Designing a minibinder against BamHI

The target is BamHI, a type II restriction enzyme from Bacillota that cuts DNA at a specific sequence. The binding site is a mostly helical surface, with hydrophobic side chains bordered by charged residues and polar loops.

Target sequence: MITKLYNYRSGESVVPKDQLQGVCNILSSVNPHVRKNTVSEIREVILSGLAIQGWSGAFRIDVASKITISSYKDGIGLCLQTGNISRIYADLLKLQSLYLKGKIKAGIIILPQKVLAIKLASNMVSYERLVGELSIFNQVISMPLVIIGFNAEELL

The starting binder has 77 residues and three helices: DDDDEDEDEELAEEIVSLMTRLRVSARSLRRIERTLEEAVKDFRKDGDPSSPEDRRDYRLEVAFLKAVRRLLRARRS

Every structure and binding outcome here is computed, and none has been measured. Each variant is compared with the parent, the best design so far, and its mutations carry forward only if it replaces that parent.

1. L11K+E14D+L18F alters binder helix 1, where Leu11 touches target Ile61, Leu18 touches target Leu100, and Glu14 has no steady partner. The variant is predicted to bind more weakly and cannot be placed reliably on the target. A charge at hydrophobic position 11 or extra bulk at 18 may be responsible, but their effects cannot be separated.

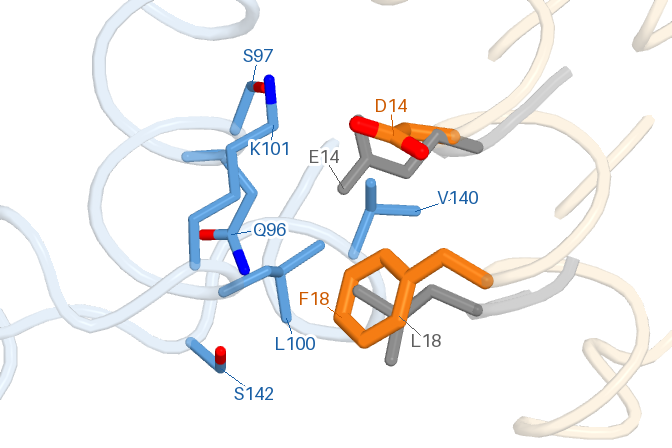
L18F and E14D on the parent's pose near target Gln96, Leu100 and Lys101, with old side chains gray, new ones orange and target residues blue. Dashes in these pictures mark polar contacts in a single prediction; the description keeps to bonds found in a majority of the models.

2. T35L+E61D changes helices 2 and 3. Binder Thr35 rests against target Tyr89, while Glu61 touches target Ser86, Tyr89 and Ala90 and hydrogen-bonds to the backbone of the last two. Predicted binding is about the same, so the parent stays. In a shifted pose, Leu35 meets target Tyr89 and Glu133, and the shorter Asp61 hydrogen-bonds to target Asn84 and Ser86, apparently an even trade.

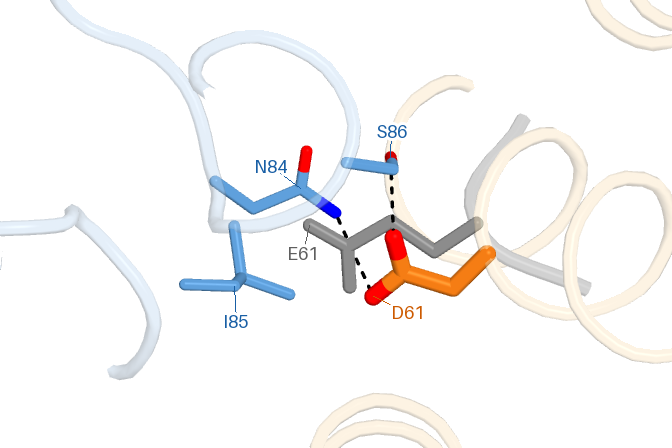
E61D in the variant's pose, beside target Asn84, Ile85 and Ser86.

3. E14K+F64Y reverses the charge of binder Glu14, which lacks a steady contact, and adds a hydroxyl to Phe64 in helix 3, which grazes target Phe137. Weaker binding is predicted, with no dependable pose. The hydroxyl may suit its nonpolar surroundings poorly, or Lys14 may be repelled by target Lys101.

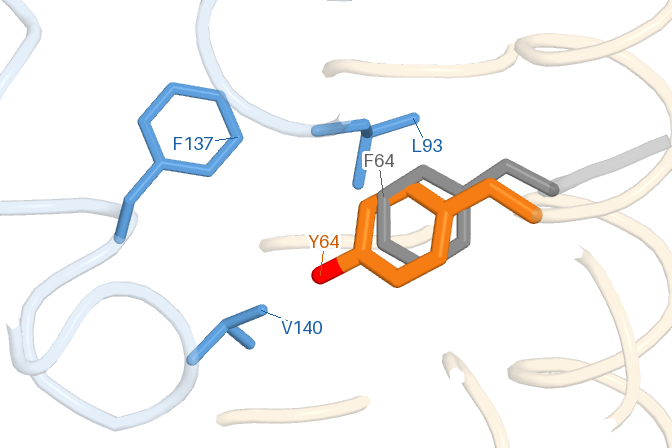
F64Y with target Leu93, Phe137 and Val140.

4. D4I+L36Q replaces binder Asp4, which touches target Lys66 from helix 1, and Leu36, which meets target Tyr89 from helix 2. This variant is predicted to bind more weakly, and its placement is uncertain. A polar amide plausibly serves the aromatic patch less well than leucine, although D4I may contribute.

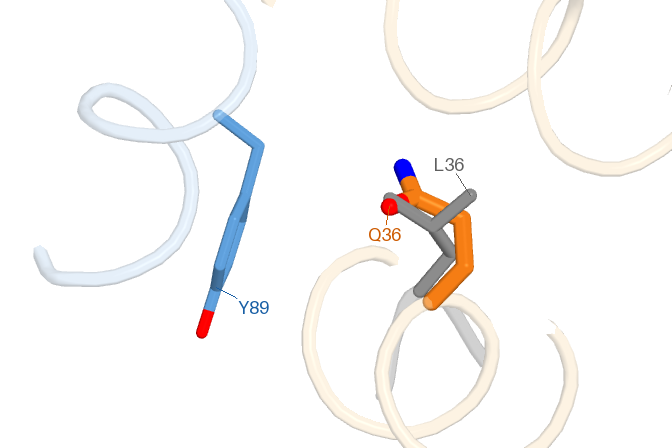
L36Q on the parent's pose, beside target Tyr89.

5. D4E+E10R+D46H changes binder Asp4, next to target Lys66; Glu10, without a steady partner; and Asp46 in helix 2, hydrogen-bonded to target Asn123. The variant is predicted to bind more tightly and becomes the parent. His46 lies against Asn123, which now hydrogen-bonds to binder Asp42, while Glu4 and Arg10 make no lasting contact. The gain may reflect this rearrangement or the binder's reduced negative charge.

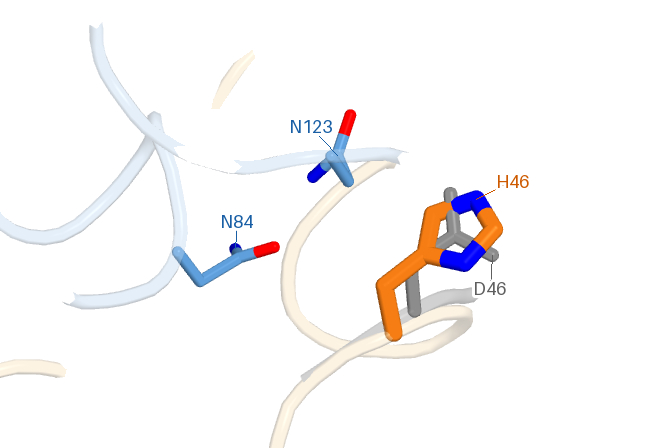
D46H with target Asn84 and Asn123.

6. I15K+D42H replaces binder Ile15, which has lain against target Leu93, and Asp42, the hydrogen-bond partner of target Asn123. Predicted binding is far weaker, and no reliable pose emerges. Burying a lysine is probably costly, though losing the aspartate could also matter.

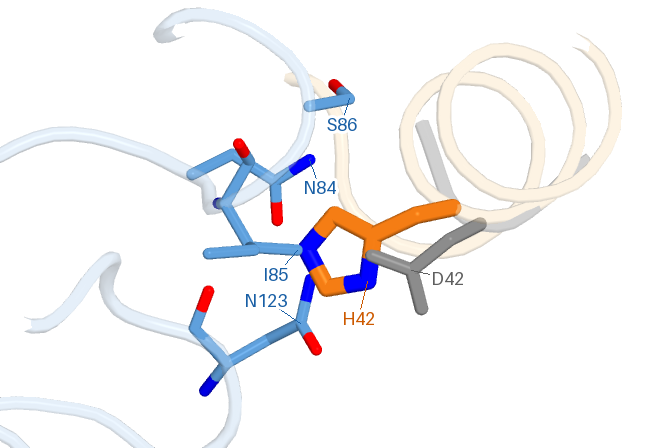
D42H on the parent's pose, near target Asn84, Ser86 and Asn123.

7. F64L acts alone on binder Phe64, which in this parent contacts target Leu93 and Phe137. The variant is predicted to bind far more weakly. Leu64 makes no steady contact, the pose shifts, and the binder's loop loses its hold on target Gln139. The ring's reach seems necessary to fill this part of the interface.

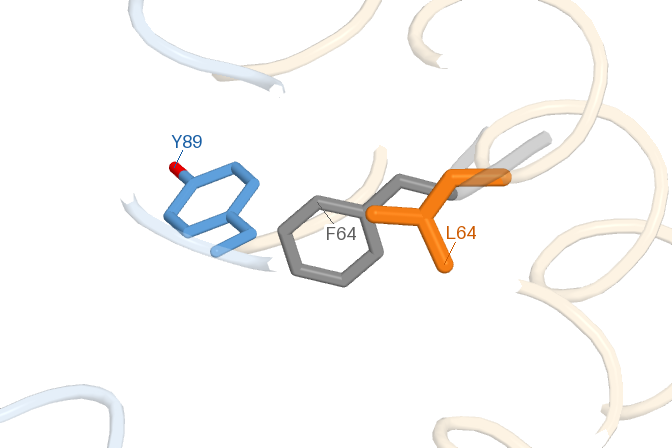
F64L in the variant's pose, with target Tyr89.

8. D54E adds one methylene to binder Asp54 in helix 3, which forms a salt bridge with target Arg87. Much weaker binding is predicted. Glu54 instead hydrogen-bonds to target Ser122, and the binder shifts, giving up helix 2 contacts with target Tyr89, Asn123 and Phe137. Since the charge is unchanged, the likely cause is the longer side chain and the wider displacement that accompanies it.

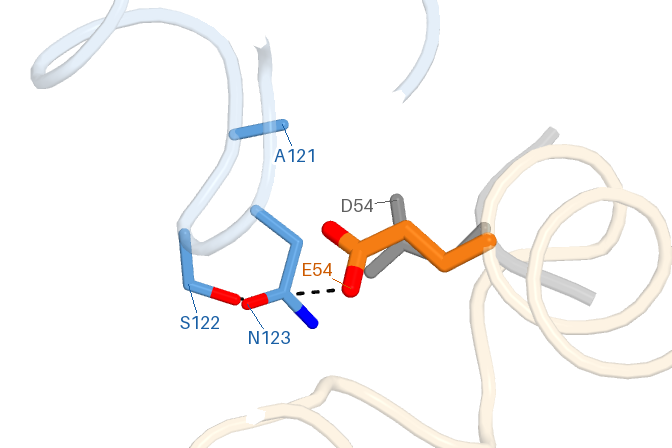
D54E in the variant's pose, beside target Ala121, Ser122 and Asn123.

9. T35K+F43N alters helix 2, where binder Thr35 touches target Tyr89 and Phe137, and Phe43 touches target Ser86 and Arg87. The pair is carried forward, as the variant is predicted to bind more tightly. Lys35 lies along target Tyr89 and Ile136 and forms a salt bridge with Glu133, despite nearby target Arg129. Asn43 only brushes Ser86, and binder Asp54 loses its bridge to Arg87. The new ion pair may outweigh these losses, but neither mutation is tested alone.

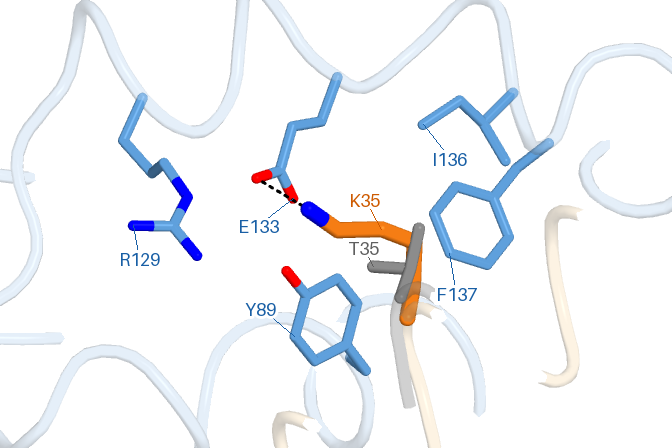
T35K among target Tyr89, Arg129, Glu133 and Ile136.

10. S25F+K35Y replaces binder Ser25, a loop residue hydrogen-bonded to target Gln139, and Lys35, the partner of target Glu133. The variant is predicted to bind far more weakly and has no trustworthy pose. Tyrosine cannot form the salt bridge, and phenylalanine may crowd the loop, so either could explain the decline.

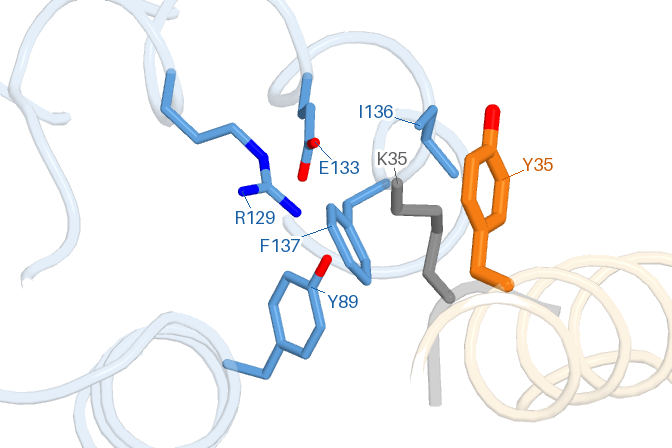
K35Y among target Tyr89, Arg129, Glu133 and Phe137.

11. L18H puts a polar ring in helix 1, where binder Leu18 touches target Leu100. Tighter binding is predicted, making this the new parent. His18 keeps that contact, while binder Leu11 gains target Leu93 and Ser97, and Glu7 hydrogen-bonds to the backbone of target Lys66. The benefit may come from better seating of the whole helix.

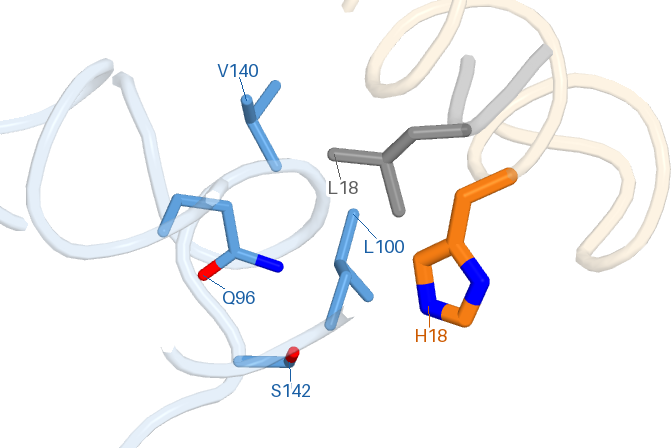
L18H with target Gln96, Leu100, Val140 and Ser142.

12. I32W enlarges binder Ile32, which meets target Phe137 and Val140 from helix 2. The variant is predicted to bind more weakly. Trp32 keeps both partners and adds target Ile141, while binder Lys35 loses touch with Phe137. The contacts do not clearly explain the result, although crowding is possible.

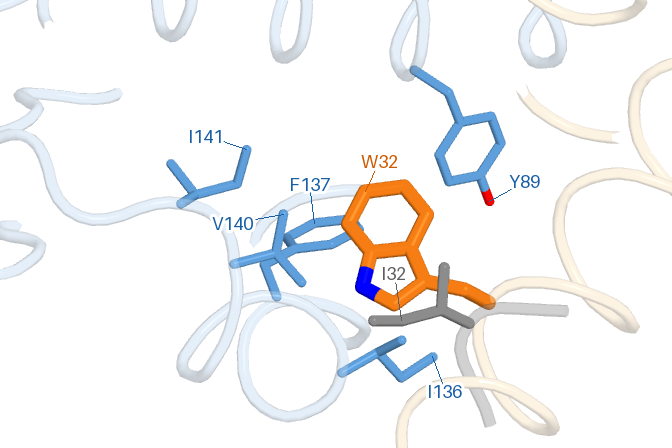
I32W beside target Phe137, Val140 and Ile141.

13. L36F+V40I enlarges two helix 2 residues: binder Leu36, now only grazing target Tyr89, and Val40, which has no steady target contact. Predicted to bind more tightly, this variant becomes the parent. Phe36 reaches target Tyr89, Leu93 and Phe137, whereas Ile40 finds no lasting partner. The ring probably fills a hydrophobic hollow, though an indirect effect of Ile40 cannot be excluded.

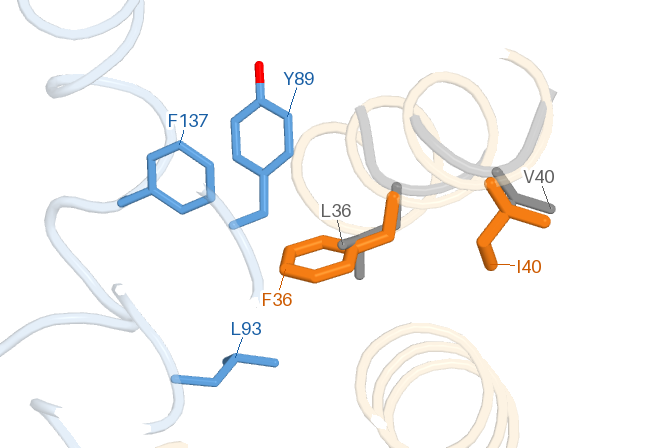
L36F and V40I with target Tyr89, Leu93 and Phe137.

14. E61L removes the charge of binder Glu61, which touches target Tyr89 and Ala90 and hydrogen-bonds to the latter's backbone. Predicted binding is essentially unchanged, and the parent is retained. Leu61 contacts target Ser86, Tyr89 and Ala90, so nonpolar packing, along with rearranged hydrogen bonds nearby, may offset the lost bond.

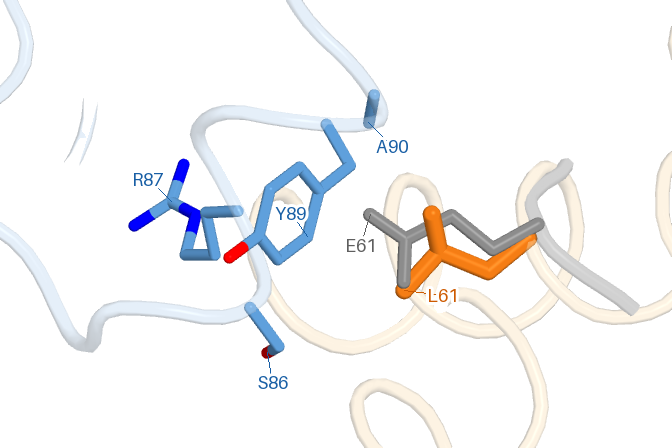
E61L beside target Ser86, Arg87, Tyr89 and Ala90.

15. I32Q+A39S+N43M runs along helix 2. Binder Ile32 touches target Val140, Ala39 sits against target Ser86 and Tyr89, and Asn43 skims target Asn84 and Ser86. The variant is predicted to bind far more weakly. Gln32 hydrogen-bonds to the backbone of target Ile136, Ser39 keeps alanine's partners, and Met43 meets Ser86, but binder Glu7 and Leu11 lose contacts. Burying polar groups at 32 and 39 may cost more than the new bond returns.

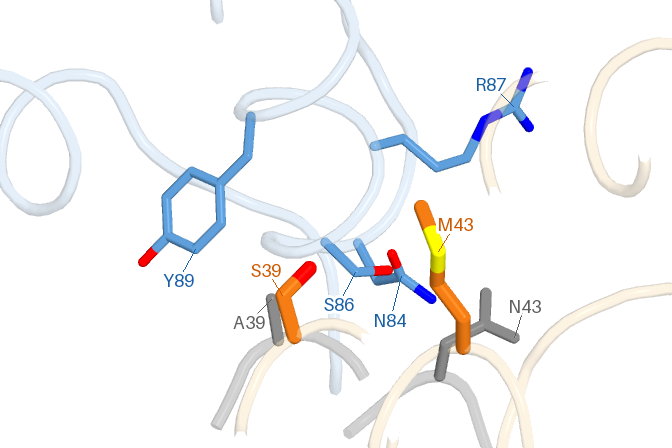
A39S and N43M near target Asn84, Ser86, Arg87 and Tyr89.

16. K35R exchanges the cation at binder position 35, which pairs with target Glu133 and touches target Tyr89, Ile136 and Phe137. The prediction hardly changes, so lysine stays. Arg35 preserves the salt bridge and most of the packing, suggesting that either long, positive side chain serves.

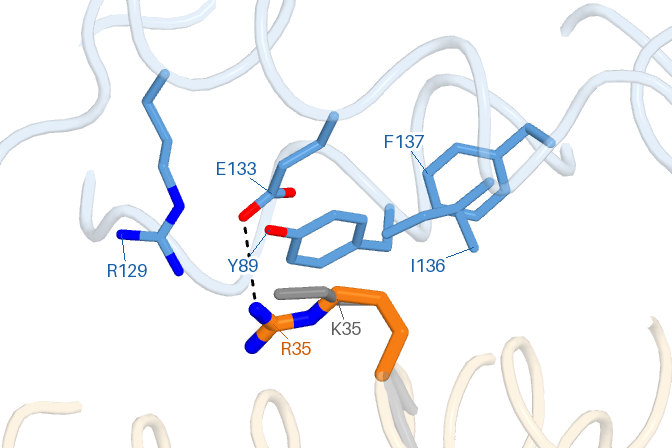
K35R among target Tyr89, Arg129, Glu133 and Ile136.

17. D8V+M19L+F36E changes binder Asp8, which brushes target Ile67; Met19, against target Val140; and Phe36, among target Tyr89, Leu93 and Phe137. Far weaker binding is predicted. Val8 and Leu19 keep the old contacts, but Glu36 retains only Tyr89, and the pose shifts. A carboxylate in the hydrophobic hollow is the likeliest cause, though it is not tested alone.

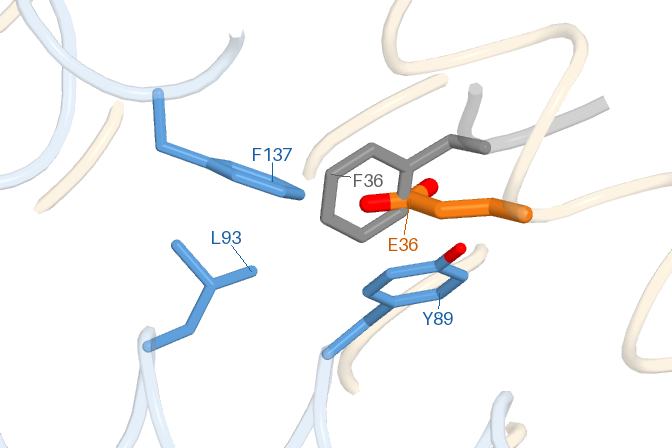
F36E with target Tyr89, Leu93 and Phe137.

The best design is variant 13, which carries D4E+E10R+L18H+T35K+L36F+V40I+F43N+D46H. It has a confidently modelled interface and is predicted to bind far more tightly than the starting binder.

Final sequence: DDDEEDEDERLAEEIVSHMTRLRVSARSLRRIERKFEEAIKDNRKHGDPSSPEDRRDYRLEVAFLKAVRRLLRARRS

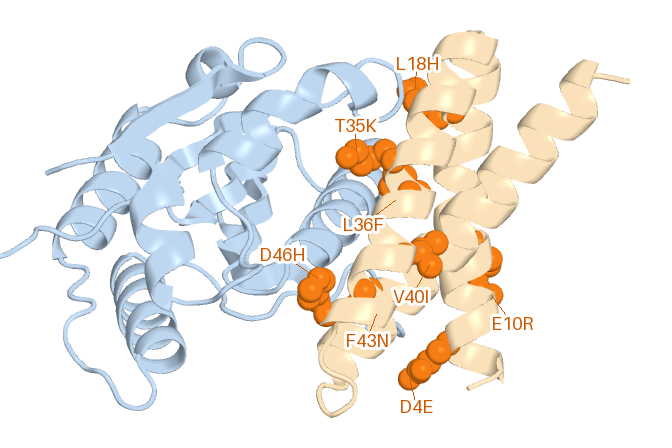
The final complex, with the target pale blue, the binder pale orange and side chains that differ from the start as orange spheres.

The predictions favor a binder that covers target Tyr89, Leu93, Phe137 and Val140 with well-fitted nonpolar side chains. That means phenylalanine at binder positions 36 and 64, supported by Leu11, Ile15, Met19, Ile32, Ala39 and Leu60. The evidence is most direct for Phe64, which is mutated on its own.

Around this core, they favor polar partners: lysine or arginine at binder position 35 for target Glu133, histidine at 18 beside target Leu100, Asp42 and His46 near target Asn123, and helix 3 carboxylates facing target Arg87 and Lys94. Binder position 61 accepts either glutamate or leucine.

They disfavor leucine at binder position 64, tryptophan at 32 and glutamate at 54, so size appears to matter even when the chemistry is similar. Less certainly, because the mutations come in groups, they also disfavor polar or charged side chains at 11, 15, 32, 36 and 39, and aromatic rings at 25 and 35.